# Mutating a minibinder against a Rhizobium/Agrobacterium acetyltransferase

The starting design is a 64-residue minibinder modelled against an acetyltransferase from the Rhizobium/Agrobacterium group.

Target sequence: MTNDISLAVLDEVPSDTQTLISGWLTAHNDVMFGKTGGHKSLFIPIEHHDGEILGGLIGRTARGWLDIDIMFIPEALRGQGLAGKLLALAENEACKRGCKGAHIQTANPVATKAYQKYGYEVFGTIEHFIDNFALTMMVKRW

Starting binder: VKLPEGYKLLIFIFKQKSGKADVAVVDPVPKKELTDEKFREIVKRNRERVEKKYGEVEEWEEVE

This is the structural model for those sequences.
Amino acid sequence: MTNDISLAVLDEVPSDTQTLISGWLTAHNDVMFGKTGGHKSLFIPIEHHDGEILGGLIGRTARGWLDIDIMFIPEALRGQGLAGKLLALAENEACKRGCKGAHIQTANPVATKAYQKYGYEVFGTIEHFIDNFALTMMVKRW
Amino acid sequence: VKLPEGYKLLIFIFKQKSGKADVAVVDPVPKKELTDEKFREIVKRNRERVEKKYGEVEEWEEVE
Repeated sequence: MTNDISLAVLDEVPSDTQTLISGWLTAHNDVMFGKTGGHKSLFIPIEHHDGEILGGLIGRTARGWLDIDIMFIPEALRGQGLAGKLLALAENEACKRGCKGAHIQTANPVATKAYQKYGYEVFGTIEHFIDNFALTMMVKRW
Repeated sequence: VKLPEGYKLLIFIFKQKSGKADVAVVDPVPKKELTDEKFREIVKRNRERVEKKYGEVEEWEEVE
């Protein structure tokens, strides 16, 4: 009788396999950390007055944290404090959801400085993440 | 969005009553035409469009 484990590296994960494995991790985490409702999306669109989407802030909250995935502000709108406004709005909503902080990462050093201006602190880097640019990981606690 | 000479870029934040998410709206307008009455008209039209797409607005502010 074989208990052999066959290991392979595959390029794709079938959706039902991903659901199954994700379910096992969720069950484990629910035992360890308590049950949650999972991730909850957070989105602040930037629209032109005609309704065209120009950018925005996209993130999600889970287990007391806001994860900011994307913040895109078109170049023509930069330098007017909009980044700070979007961050404040996202952080206030996260606070209402019971979050204790937010985190974001970027390989763009201009974005790093912008987040630091608004109270984010670097807690880690991966040097040479893209050529000579580091991936900078940042957190803000409230 | 391009900002032609003689224009001001008005930026509004509209907060939905539902509490889902806020919406930023940008509206370039000619500076020469920006009276208090015109400003109120611009706020009204943008509020109405946001409400139609995203739901009732509870609060709004201009981003200075």

The binder's second strand runs alongside a target strand, with backbone hydrogen bonds from binder Ala24 and Val26 to target Pro45, Glu47 and His49. On one side, the binder's first strand meets target Leu77, Gln80, Lys85 and Leu89. On the other, the binder's helix brings Arg49, Lys53 and Tyr54 to target Glu47.

All structures and binding effects here are computed, and would take experiments to confirm. Each trial starts from the baseline, the best design so far.

## Trial 1: V26P

Binder Val26 pairs with the backbone of target Glu47 and His49 and rests against Leu77. Proline here is predicted to be deleterious, so valine stays. No reliable pose emerges, plausibly because proline lacks the amide hydrogen used in strand pairing.

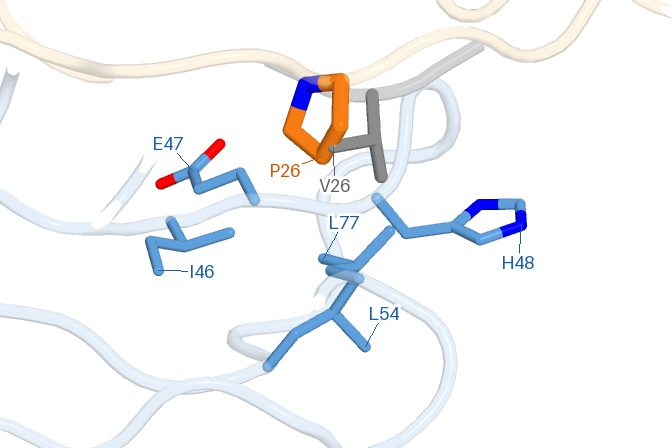
V26P, with the old side chain gray, the new one orange, and target Ile46, Glu47, His48, Leu54 and Leu77 blue. These views use one predicted model apiece and draw its polar contacts as dashes; a bond that most other predictions lack is treated as absent in the text.

## Trial 2: Y54I

Tyr54, on the binder's helix, lies against target Glu47 and hydrogen-bonds to it. With isoleucine, computed binding goes down, and the baseline stands. Ile54 makes no consistent target contact, probably because it lacks tyrosine's reach and hydroxyl.

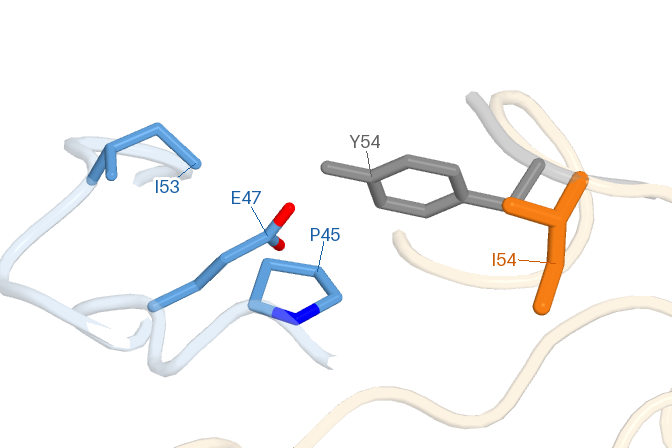
Y54I with target Pro45, Glu47 and Ile53.

## Trial 3: D27H

Asp27, on the binder's second strand, touches target His49. The histidine variant outperforms it in silico and becomes the baseline. His27 touches the same residue, so the contacts alone do not explain the gain, though its ring may fit there better than a carboxylate.

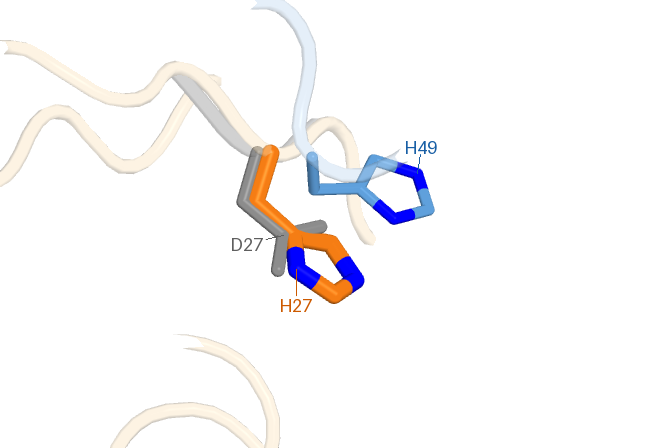
D27H beside target His49.

## Trial 4: L9A, I11L and A24R

Binder Leu9 contacts target Leu77, while Ile11 grazes target Gln80 and Leu82. Binder Ala24 pairs with the target strand and sits against its Ile46. Together the mutations bring a large predicted loss and are dropped. The variant finds no dependable pose. Arginine may be too large for alanine's place, but no mutation is isolated.

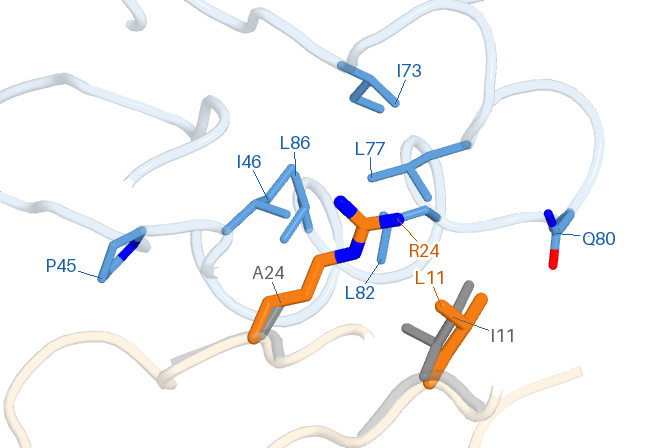
A24R and I11L overlaid on the baseline pose, near target Pro45, Ile46, Leu77, Gln80 and Leu82.

## Trial 5: G19A

Gly19, in a binder loop, only brushes target Glu93. Alanine is predicted to be neutral and is not adopted. The contact stays marginal, suggesting that the added methyl group has little to engage.

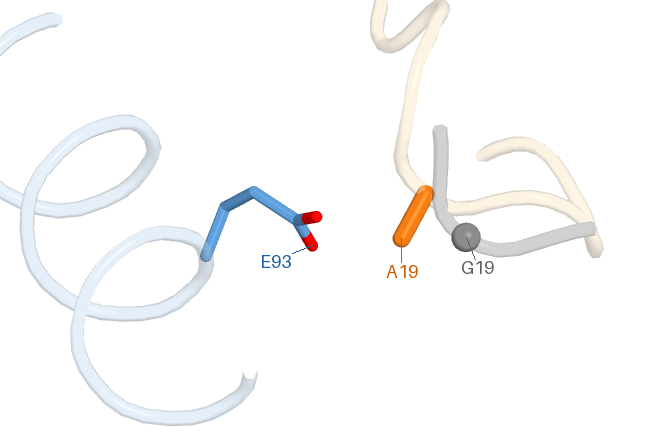
G19A near target Glu93.

## Trial 6: V1W, I13D and E61W

Binder Val1 grazes target Ala76, Ile13 lies against target Lys85 and Leu89, and Glu61 forms a salt bridge with that lysine. The modelled interaction gets much weaker, and none of the mutations is kept. No clear pose remains. A charge beside target Leu89 and removal of the salt bridge could both contribute, but the effects cannot be separated.

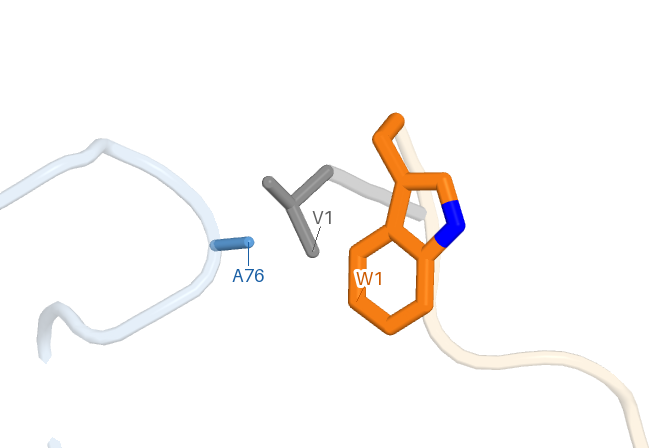
V1W overlaid on the baseline pose, with target Ala76.

## Trial 7: R49Q

Binder Arg49 forms a salt bridge with target Glu47, hydrogen-bonds to the backbone of His48 and His49, and touches Gly51. Glutamine underperforms in silico, so arginine remains. Gln49 keeps only the bond to the target His49 backbone, probably because it is shorter and uncharged.

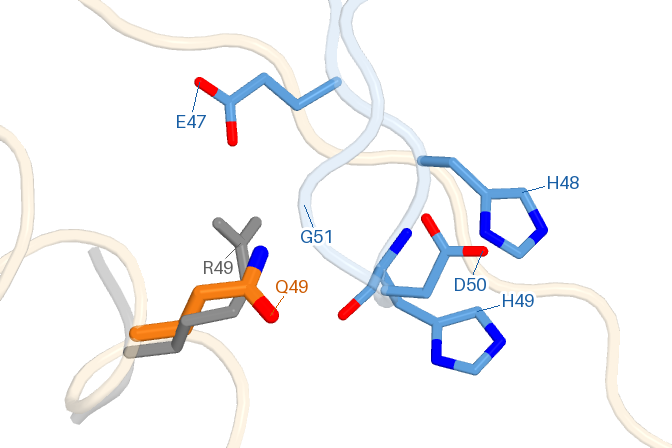
R49Q with target Glu47 through Gly51.

## Trial 8: L3V, D22A and V26A

Leu3, in a binder loop, has no regular target partner. On the pairing strand, binder Asp22 touches target Leu89 and Val26 touches target Leu77. Computed binding goes up, and all three mutations carry forward.

Both alanines preserve the earlier contacts, and Val3 grazes target Ala76. Binder Val1, Leu9 and Ile11 gain contacts with target Leu54, Ala76 and Leu77, respectively, while Lys53 loses a hydrogen bond to the target Gly51 backbone. Removing a charge beside leucine or allowing a closer fit may help, though no single mutation can take credit.

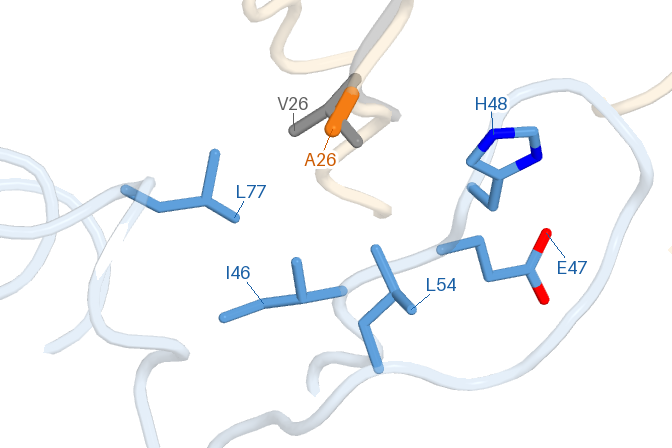
V26A with target Ile46, Glu47, His48, Leu54 and Leu77.

## Trial 9: V25K

Val25, on the binder's pairing strand, leans on target His49. Lysine gives a predicted loss and is set aside. Lys25 forms a salt bridge with target Glu47 and bonds to the His48 backbone, while binder Arg49 loses those same interactions. The lysine appears to compete with the arginine.

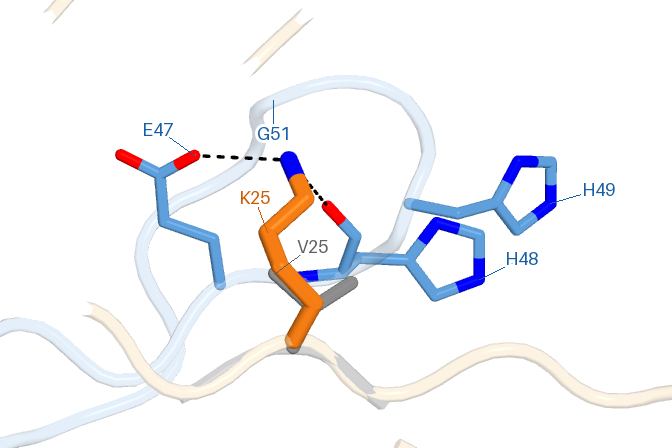
V25K with target Glu47, His48, His49 and Gly51.

## Trial 10: V1F

Val1, at the binder's N-terminus, now touches target Leu54. Phenylalanine is predicted to be beneficial and joins the baseline. Phe1 reaches target His48, Leu54, Ala76 and Leu77, although binder Leu9 loses touch with Ala76. The ring likely covers a largely nonpolar patch that valine cannot span.

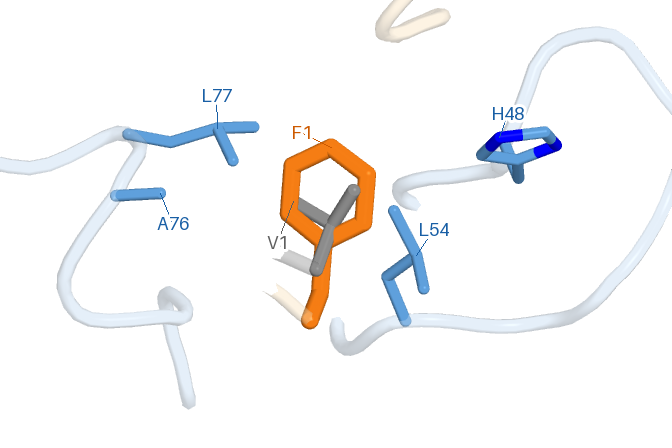
V1F with target His48, Leu54, Ala76 and Leu77.

## Trial 11: R49L

Binder Arg49 still engages target Glu47 and the backbone of His48 and His49. With leucine, the modelled interaction gets weaker, and the baseline holds. Leu49 merely brushes target His49, while binder Pro28 gains contact with target His48. As with glutamine, lost charge and reach are the likely cause.

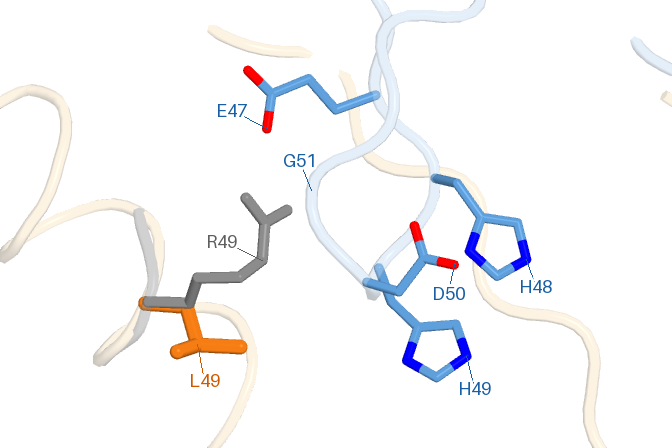
R49L with target Glu47 through Gly51.

## Trial 12: A26P

Binder Ala26 hydrogen-bonds through its backbone to target Glu47 and His49 and touches Leu77. Computed binding falls sharply with proline, so alanine stays. Pro26 contacts target Ile46, His48 and Leu77, but the backbone bonds vanish, and binder Ile11, Val23 and Val63 lose contacts. As in trial 1, proline seems to disrupt strand pairing.

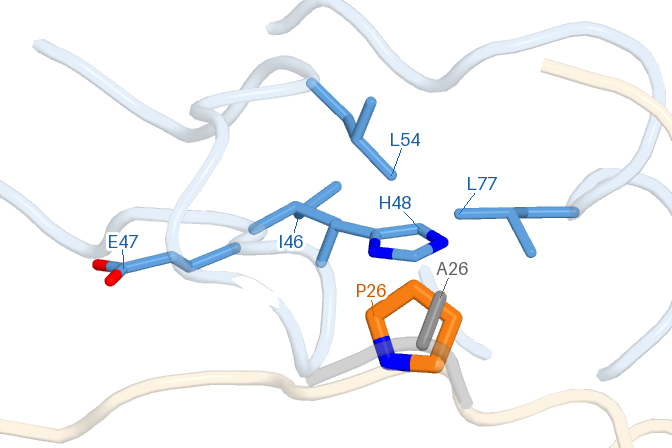
A26P with target Ile46, Glu47, His48, Leu54 and Leu77.

## Trial 13: V25R

Binder Val25, resting on target His49, changes to arginine. The mutation is predicted to be deleterious and is dropped. Arg25 forms a salt bridge with target Glu47 and bonds to the His49 backbone, but binder Arg49 loses its salt bridge and its bond to target His48. This again suggests competition between positive side chains.

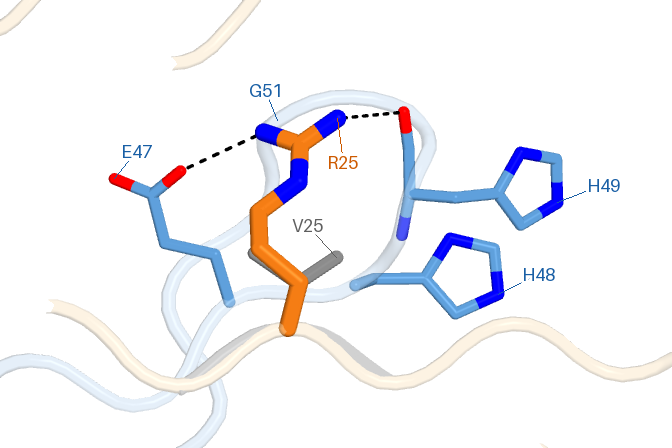
V25R with target Glu47, His48, His49 and Gly51.

## Trial 14: K20Y

Lys20, in a binder loop, lightly touches target Glu93. Computed binding is essentially unchanged with tyrosine, and lysine stays. Tyr20 grazes target Phe43, binder Ala21 gains contact with target Glu93, and binder Val23 loses target Glu47. This loop position appears to contribute little.

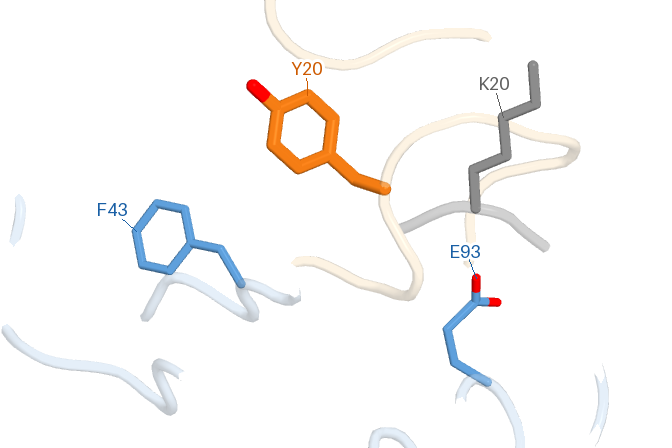
K20Y with target Phe43 and Glu93.

## Trial 15: F1W, K20R and A26H

Binder Phe1 covers the patch around target Leu54, Lys20 grazes target Glu93, and Ala26 pairs with the target strand beside Leu77. The variant underperforms by a wide margin in silico and is discarded.

Trp1 only brushes target Ala76, Arg20 has no lasting contact, and His26 touches target His49 without backbone pairing. Binder Val23 now pairs with target Pro45, suggesting that the strand has slipped. Extra bulk at position 26 or 1 could be responsible, but neither mutation is tested alone.

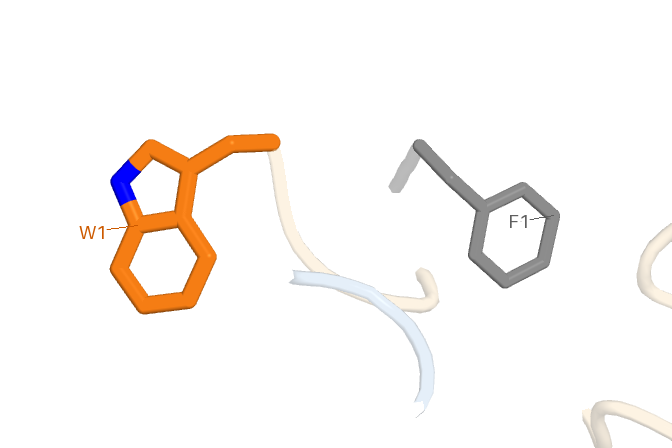
F1W, with the baseline binder overlaid on the variant's pose.

## Trial 16: V25A

Binder Val25, in contact with target His49, is trimmed to alanine. The result is a predicted loss, so valine remains. Ala25 leaves target His49 and only skims Glu47. Taken with the lysine and arginine results, this suggests that valine is large enough to reach the histidine without disturbing binder Arg49.

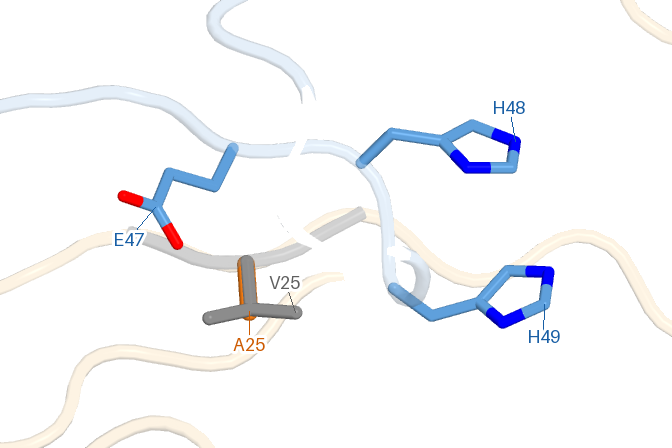
V25A with target Glu47, His48 and His49.

## Trial 17: V23Y

Val23, on the binder's pairing strand, sits against target Pro45 and Glu47. Tyrosine is predicted to be strongly deleterious and is not kept. Tyr23 retains only Pro45. Binder Arg49 loses its hold on target His48 and Gly51, and binder Tyr54 loses target Pro45. The large ring probably crowds the neighbouring helix side chains.

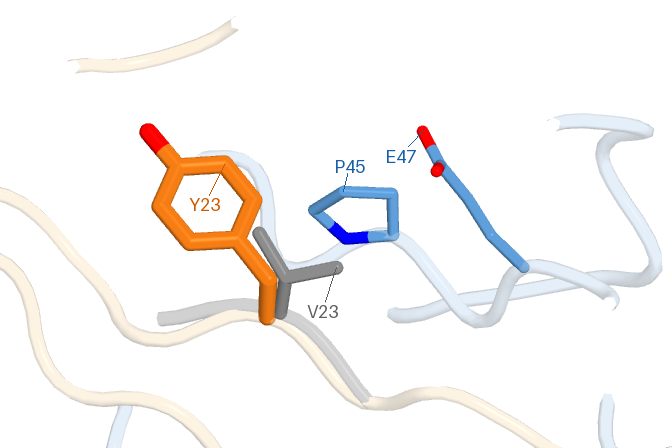
V23Y with target Pro45 and Glu47.

## The final design and what this target wants

The best design is the baseline from trial 10, carrying V1F, L3V, D22A, V26A and D27H. It far outperforms the start in silico, and its interface is predicted with confidence.

Final binder: FKVPEGYKLLIFIFKQKSGKAAVAVAHPVPKKELTDEKFREIVKRNRERVEKKYGEVEEWEEVE

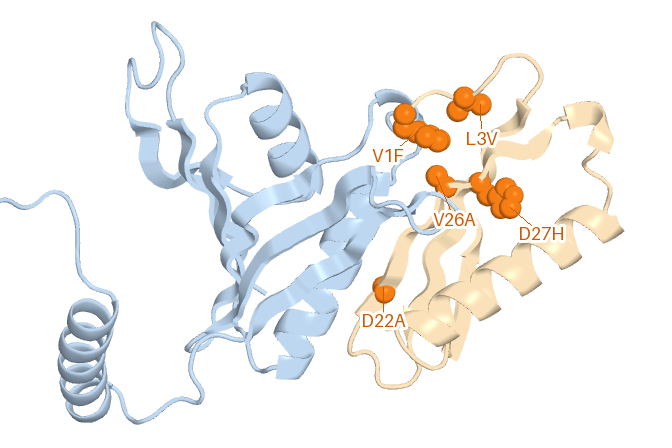
The final complex, with the target pale blue, the binder pale orange, and side chains that differ from the start as orange spheres.

The predictions favor a binder strand that pairs with target Pro45, Glu47 and His49 through the backbone of binder positions 24 and 26. Its central side chains are compact, with alanine at 24 and 26 and valine at 23 and 25. Histidine is preferred over aspartate at 27.

Around target Glu47, they favor long polar side chains from the binder's helix: Arg49 for its charge and bonds to the target backbone, and Tyr54 for its hydrogen bond. On the other side, they favor nonpolar cover, with binder Phe1 across target His48, Leu54, Ala76 and Leu77. Binder Leu9 and Ile11 also meet target Leu77, and Ile13 and Ala22 meet target Leu89, though their separate contributions are untested.

The predictions disfavor proline at binder position 26, tyrosine at 23, a long positive side chain or alanine at 25, and shorter uncharged replacements at 49 or 54. The single mutations tried at loop positions 19 and 20 make little computed difference.